User: The target is a bacterial ferrous iron transporter FeoA-like domain-containing protein.

Target sequence: MEQERIDEALELIWLLEEEGRTEFNRFKLNSDDVNFDELVNEMKNQGLLILKDEKVKLTEKGRTLAMGLIRRHRLAEQLFTEVFELTENAVDADACKMEHILDEELTESVCTFLGHPPKCPHGKPIPRGECCKKYKIEIDPLVVRLTDFEVGLKGRIVFIVSAETSRLNRLSSMGITAGSVIKLLQKKPSFVIQVEETAIAIDPDIAKEIYVKKAAG

Starting minibinder: QKFNFKYLDQEKLQRVMYIAREFYRDMGIEEEKVRKVAKFFLRETFKGLTEEQAEELVDRYLFQ

Advisor: Every structure and every effect on binding described here is computed, not measured.

User: What does M27R + F41S + K47R do to the starting binder?

Advisor: Predicted affinity decreases sharply, and the variant cannot be placed reliably on the target. In the parent, Met27 on helix 1 lies against target Ser109, Thr112 and Phe113, while Phe41 on helix 2 meets target Leu79, Phe80, Phe84 and Met98. Binder Lys47, in a loop, pairs with target Asp94. Making two hydrophobic contacts polar may be costly, but no single mutation can be blamed.

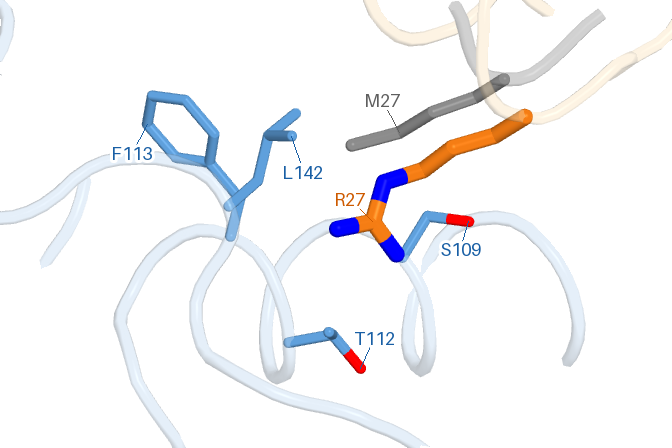
M27R near target Ser109, Thr112 and Phe113, with the old side chain gray, the new one orange and target residues blue. These views use one predicted model apiece and draw its polar contacts as dashes; the text follows the consensus of the predictions, so the two can differ.

User: What about R15Q + F41L on the same parent?

Advisor: It comes out far behind in the prediction, with no dependable binding mode. Binder Arg15 on helix 1 rests on target Phe159 and forms a salt bridge with target Glu85, which neutral glutamine cannot reproduce. The ring of binder Phe41 goes at the same time, so either loss could matter.

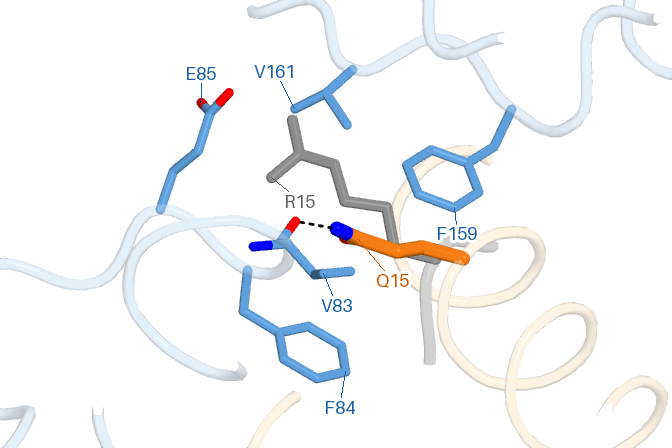
R15Q beside target Glu85 and Phe159.

User: How does I19V fare?

Advisor: Predicted affinity increases, and this variant becomes the parent. Binder Ile19 on helix 1 touches target Val83, Phe84 and Phe113. Valine, one carbon smaller, keeps both aromatic partners, and binder Glu22 now reaches target Phe113 too. The smaller side chain may let the helix settle more comfortably.

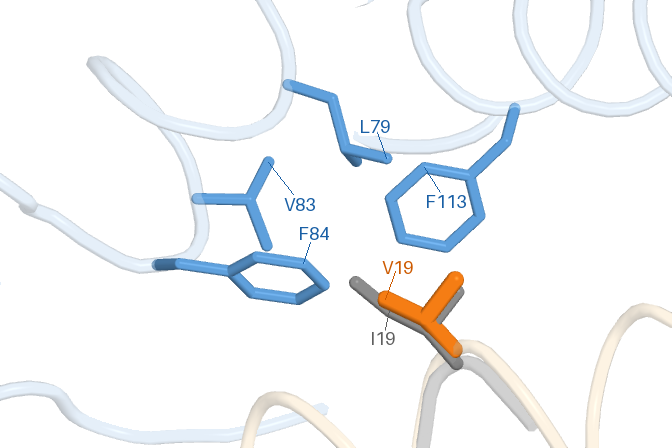
I19V among target Leu79, Val83, Phe84 and Phe113.

User: And T45I?

Advisor: The prediction is essentially unchanged, so the parent keeps Thr45. This helix 2 residue touches target Leu86, and isoleucine adds target Phe84. Other contacts appear, but binder Phe41 loses target Met98, so gains and losses may cancel.

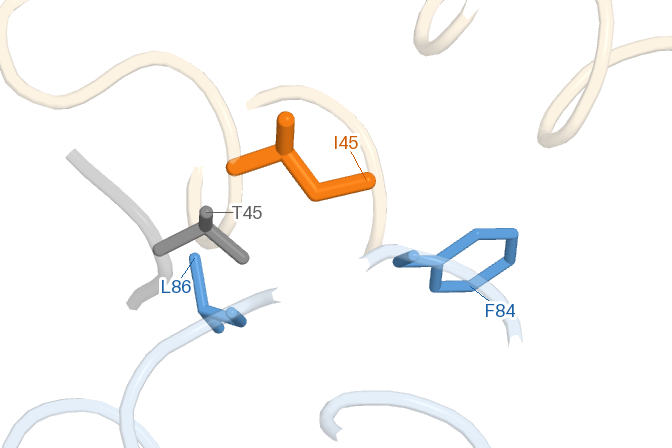
T45I next to target Phe84 and Leu86.

User: What happens with K33I?

Advisor: The predicted effect is strongly negative, and the binder's placement becomes uncertain. Its Lys33 on helix 2 forms salt bridges with target Asp103 and Glu105 and leans on target Leu106. Isoleucine offers those acids no charge, which probably explains the loss.

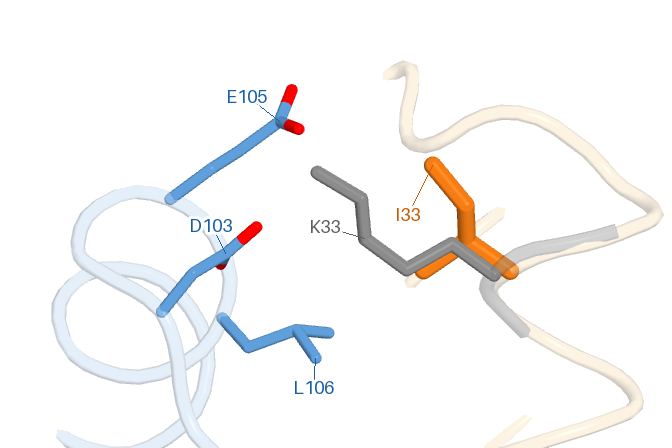
K33I laid onto the parent's pose, near target Asp103, Glu105 and Leu106.

User: What does the charge reversal E44R do?

Advisor: Predicted affinity decreases. Binder Glu44 on helix 2 pairs with target Lys97 while sitting close to the like charge of target Asp94. Arginine might seem a natural partner for that aspartate, but the binder adopts a different pose. There Arg44 meets target Glu108, Ser109 and Thr112, hydrogen bonding to the serine.

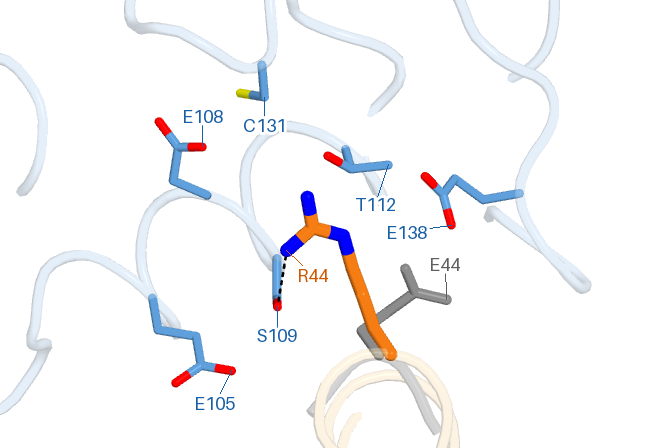
E44R with the parent laid onto the new pose, near target Glu108, Ser109 and Thr112.

User: How about Y18A?

Advisor: This step falls far behind in the prediction. Binder Tyr18 on helix 1 covers target Phe113 and Val158, whereas alanine makes no lasting contact. The pose shifts, and the binder loses Arg15's packing on target Glu85, Val19's contact with target Phe84 and Glu22's salt bridge to target Lys213. The ring seems to help position the whole helix.

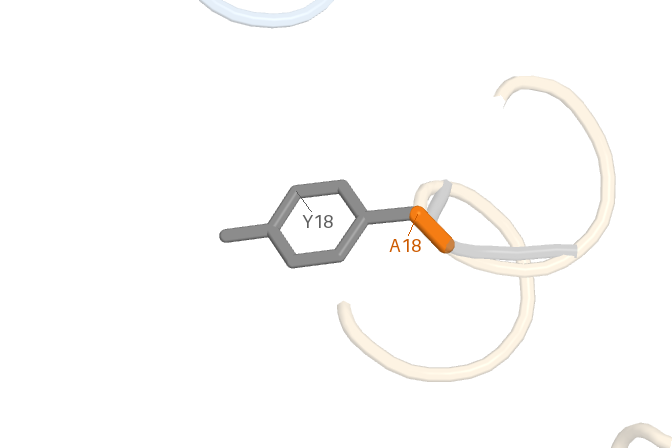
Y18A with the parent laid onto the new pose.

User: What is the effect of V16I?

Advisor: The predicted effect is negative. Both side chains touch target Phe84 from helix 1, and binder Arg15 even gains a hydrogen bond to the backbone of target Val83. The contacts do not explain this result.

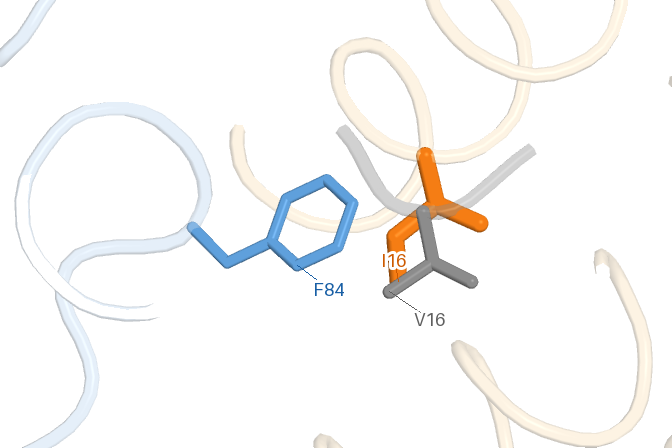
V16I beside target Phe84.

User: And V16Y + E22W?

Advisor: Predicted affinity decreases steeply, with no convincing arrangement of the complex. In the parent, Val16 touches target Phe84, while Glu22, also on helix 1, touches target Phe113 and pairs with target Lys213. Two bulky rings may crowd this face, and the salt bridge becomes impossible, but these effects cannot be separated.

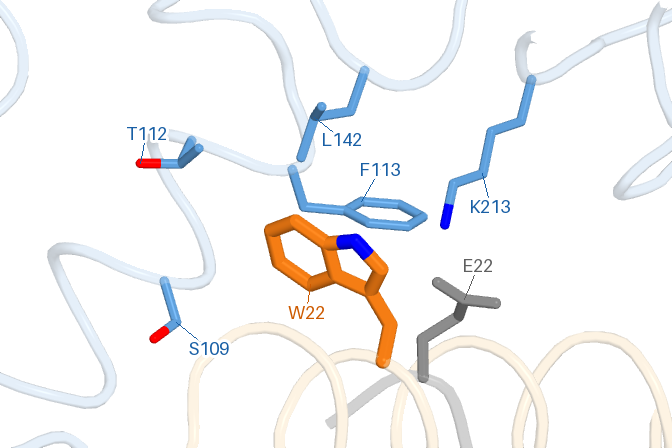
E22W near target Phe113, Leu142 and Lys213.

User: What comes of E11S + M27N + F41I?

Advisor: The combination comes out behind in the prediction. On binder helix 1, Ser11 hydrogen bonds to the backbone of target Ile160, where the parent's Glu11 has no stable partner. However, binder Asn27 gives up target Thr112 and Phe113, and binder Ile41 gives up target Leu79 and Met98. The lost packing plausibly outweighs the new contacts here and elsewhere.

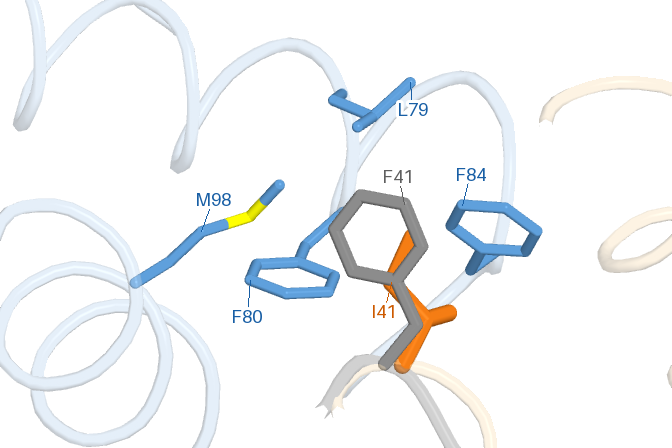
F41I facing target Leu79, Phe80, Phe84 and Met98.

User: What does F41L do alone?

Advisor: Its predicted effect is strongly negative, and no trustworthy pose emerges. Leucine is still hydrophobic, but in this parent it apparently cannot replace the flat ring against target Leu79, Phe80, Phe84 and Met98. This mutation could be enough to account for the R15Q + F41L result, leaving the role of binder Arg15 open.

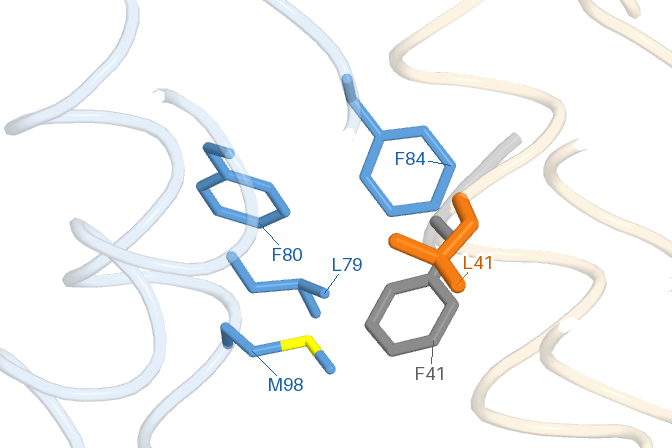
F41L among target Leu79, Phe80, Phe84 and Met98.

User: How does F23I compare with the parent?

Advisor: It lands far behind in the prediction, without a well-defined pose. Binder Phe23 on helix 1 lies against target Ser109 and Val110. Isoleucine is shorter and branches next to the backbone, a shape that may fit this surface poorly.

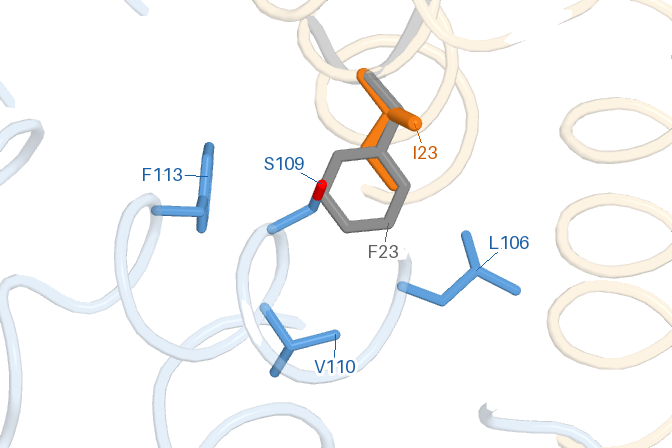
F23I laid onto the parent's pose, near target Ser109, Val110 and Phe113.

User: What about E44S?

Advisor: The predicted effect is positive, and E44S joins I19V in the parent. Serine gives up the salt bridge to target Lys97 and only grazes target Phe80, Leu86 and Asp94. It also removes a negative charge beside that aspartate, and binder Lys47 no longer sits close to target Lys97. Relief of these repulsions may be worth more than the bridge.

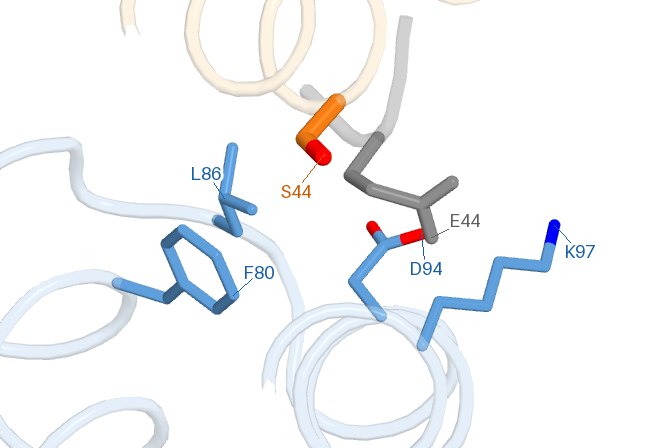
E44S near target Phe80, Leu86, Asp94 and Lys97.

User: What does F23I do with binder Ser44 in place?

Advisor: Predicted affinity again decreases sharply. Binder Ile23 now meets target Phe84 and Met98 in place of Ser109 and Val110. Binder Met27 loses target Phe113, and binder Lys33 stops packing against target Asp103, suggesting that isoleucine disturbs how both helices sit.

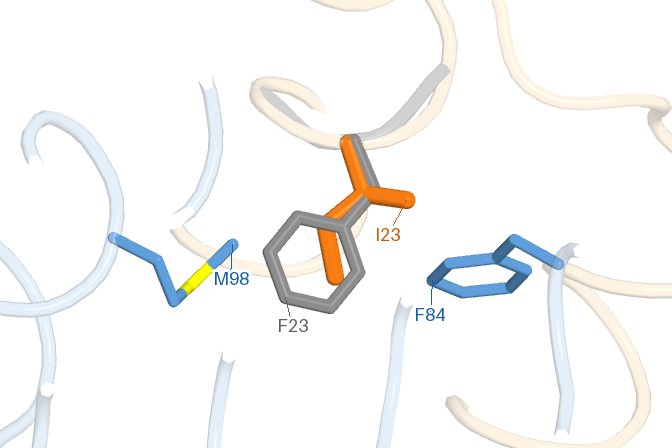
F23I with the parent laid onto the new pose, beside target Phe84 and Met98.

User: And M27N by itself?

Advisor: It comes out behind in the prediction. The binder's long, flexible Met27 spans target Ser109, Thr112 and Phe113, while the shorter, polar asparagine reaches only the serine. Lost nonpolar contact is the likely cost.

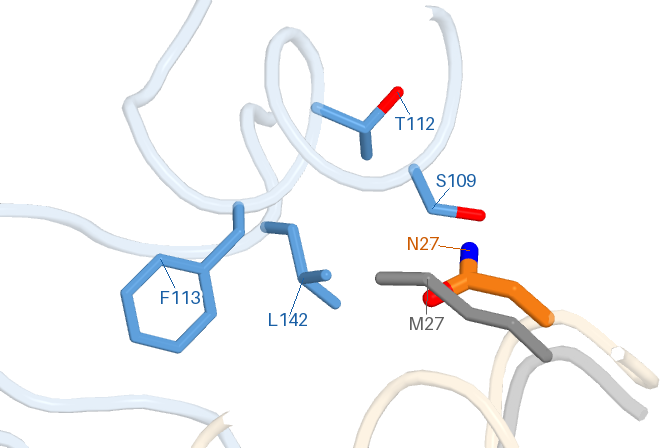
M27N near target Ser109, Thr112 and Phe113.

User: What follows from V19I + K33M + V37A?

Advisor: The predicted effect is negative by a wide margin, and the binder has no reliable placement. The step undoes the favorable valine at binder position 19 and removes the charge facing target Asp103 and Glu105. It also trims binder Val37 on helix 2, which touches target Met98, Ile101 and Leu106. Any of these could contribute.

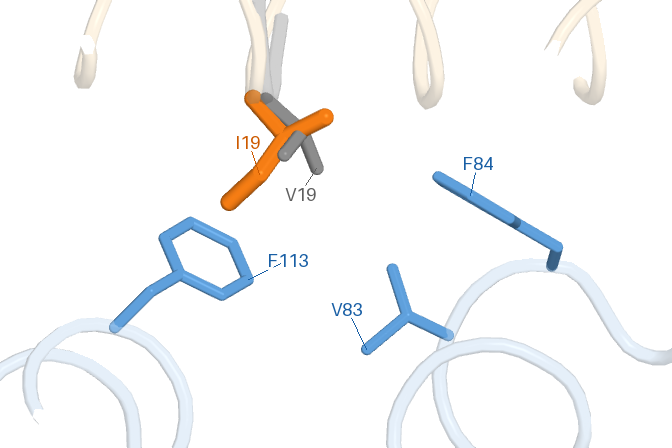
V19I laid onto the parent's pose, near target Val83, Phe84 and Phe113.

User: How does F41S + T45V turn out?

Advisor: Predicted affinity increases, and both mutations pass into the parent. Binder Ser41 keeps only target Phe84 from the ring's old partners, while binder Val45 touches target Phe84 as well as Leu86. Elsewhere, Ile29 in the binder's loop gains target Ser109, and binder Lys36 gains target Ile101.

Slight repacking may make up for the missing ring. F41S also appears in the unfavorable first step, with other companions and another parent, so context may matter, and neither mutation can take the credit alone.

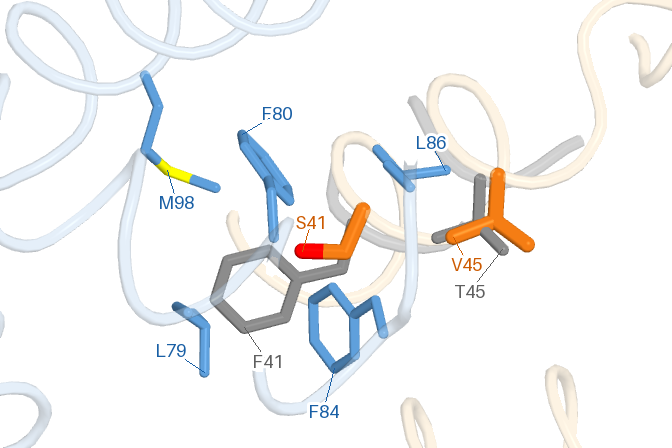
F41S + T45V facing target Phe80, Phe84, Leu86 and Met98.

User: What does K6S + E22F + F23L do?

Advisor: It comes out ahead in the prediction, and all three mutations are kept. Binder position 6, in a loop, has no persistent target contact before or after. In this parent, Glu22 touches target Phe113 without its earlier salt bridge, and phenylalanine keeps that contact while adding target Leu142. Binder Leu23 holds target Ser109 but loses target Val110, and binder Met27 loses target Phe113. The new ring's hydrophobic packing may outweigh those losses, though no variant isolates it.

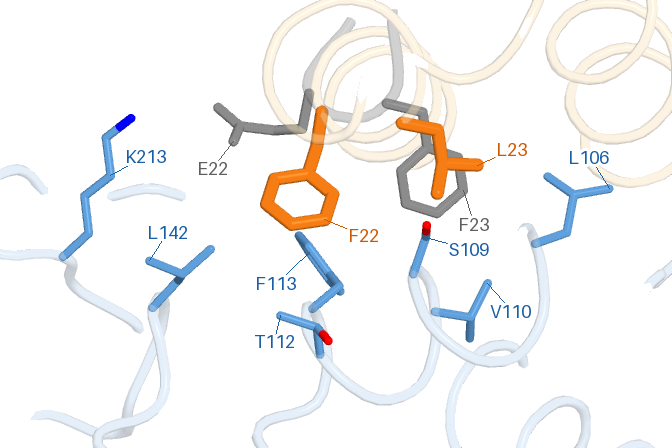
E22F + F23L near target Ser109, Val110, Phe113 and Leu142.

User: Which design is best overall?

Advisor: The one carrying K6S + I19V + E22F + F23L + F41S + E44S + T45V. It comes out far ahead of the start in the prediction, and its interface is modelled with confidence.

Its sequence: QKFNFSYLDQEKLQRVMYVARFLYRDMGIEEEKVRKVAKFSLRSVFKGLTEEQAEELVDRYLFQ

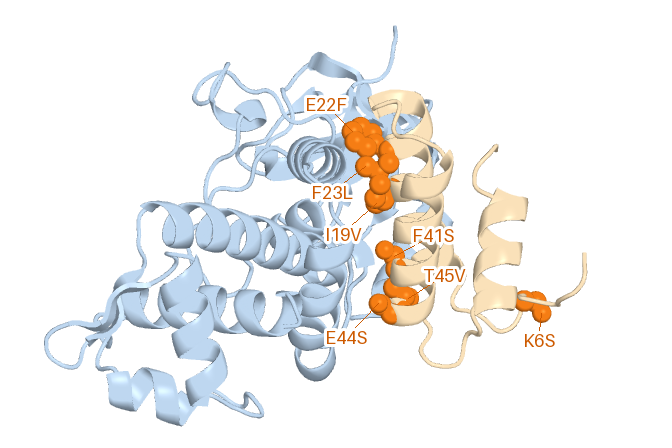
The whole final complex, with the target pale blue, the binder pale orange and side chains that differ from the start as orange spheres.

User: What does this target want from a binder?

Advisor: The predictions favor a hydrophobic face bordered by matching charges. On binder helix 1, that means a ring at Tyr18 against target Phe113 and Val158, and compact valines at 16 and 19 against target Phe84. Binder Met27 is preferred over asparagine, and Phe22 with Leu23 does well in combination.

On binder helix 2, the predictions favor a positive Lys33 facing target Asp103 and Glu105, and a small, neutral Ser44 beside target Asp94. Binder Ser41 and Val45 are favored as a pair. The modelled interface also sets binder Val37 and Phe40 around target Met98, and pairs binder Arg15 and Lys47 with target Glu85 and Asp94 respectively, although none of those four binder residues is varied alone.

The predictions argue against removing the binder's ring at 18 or its charge at 33, and against isoleucine at 16 or 23, leucine at 41 and arginine at 44. Swapping one hydrophobic residue for another can be costly here, so shape appears to matter as much as hydrophobicity.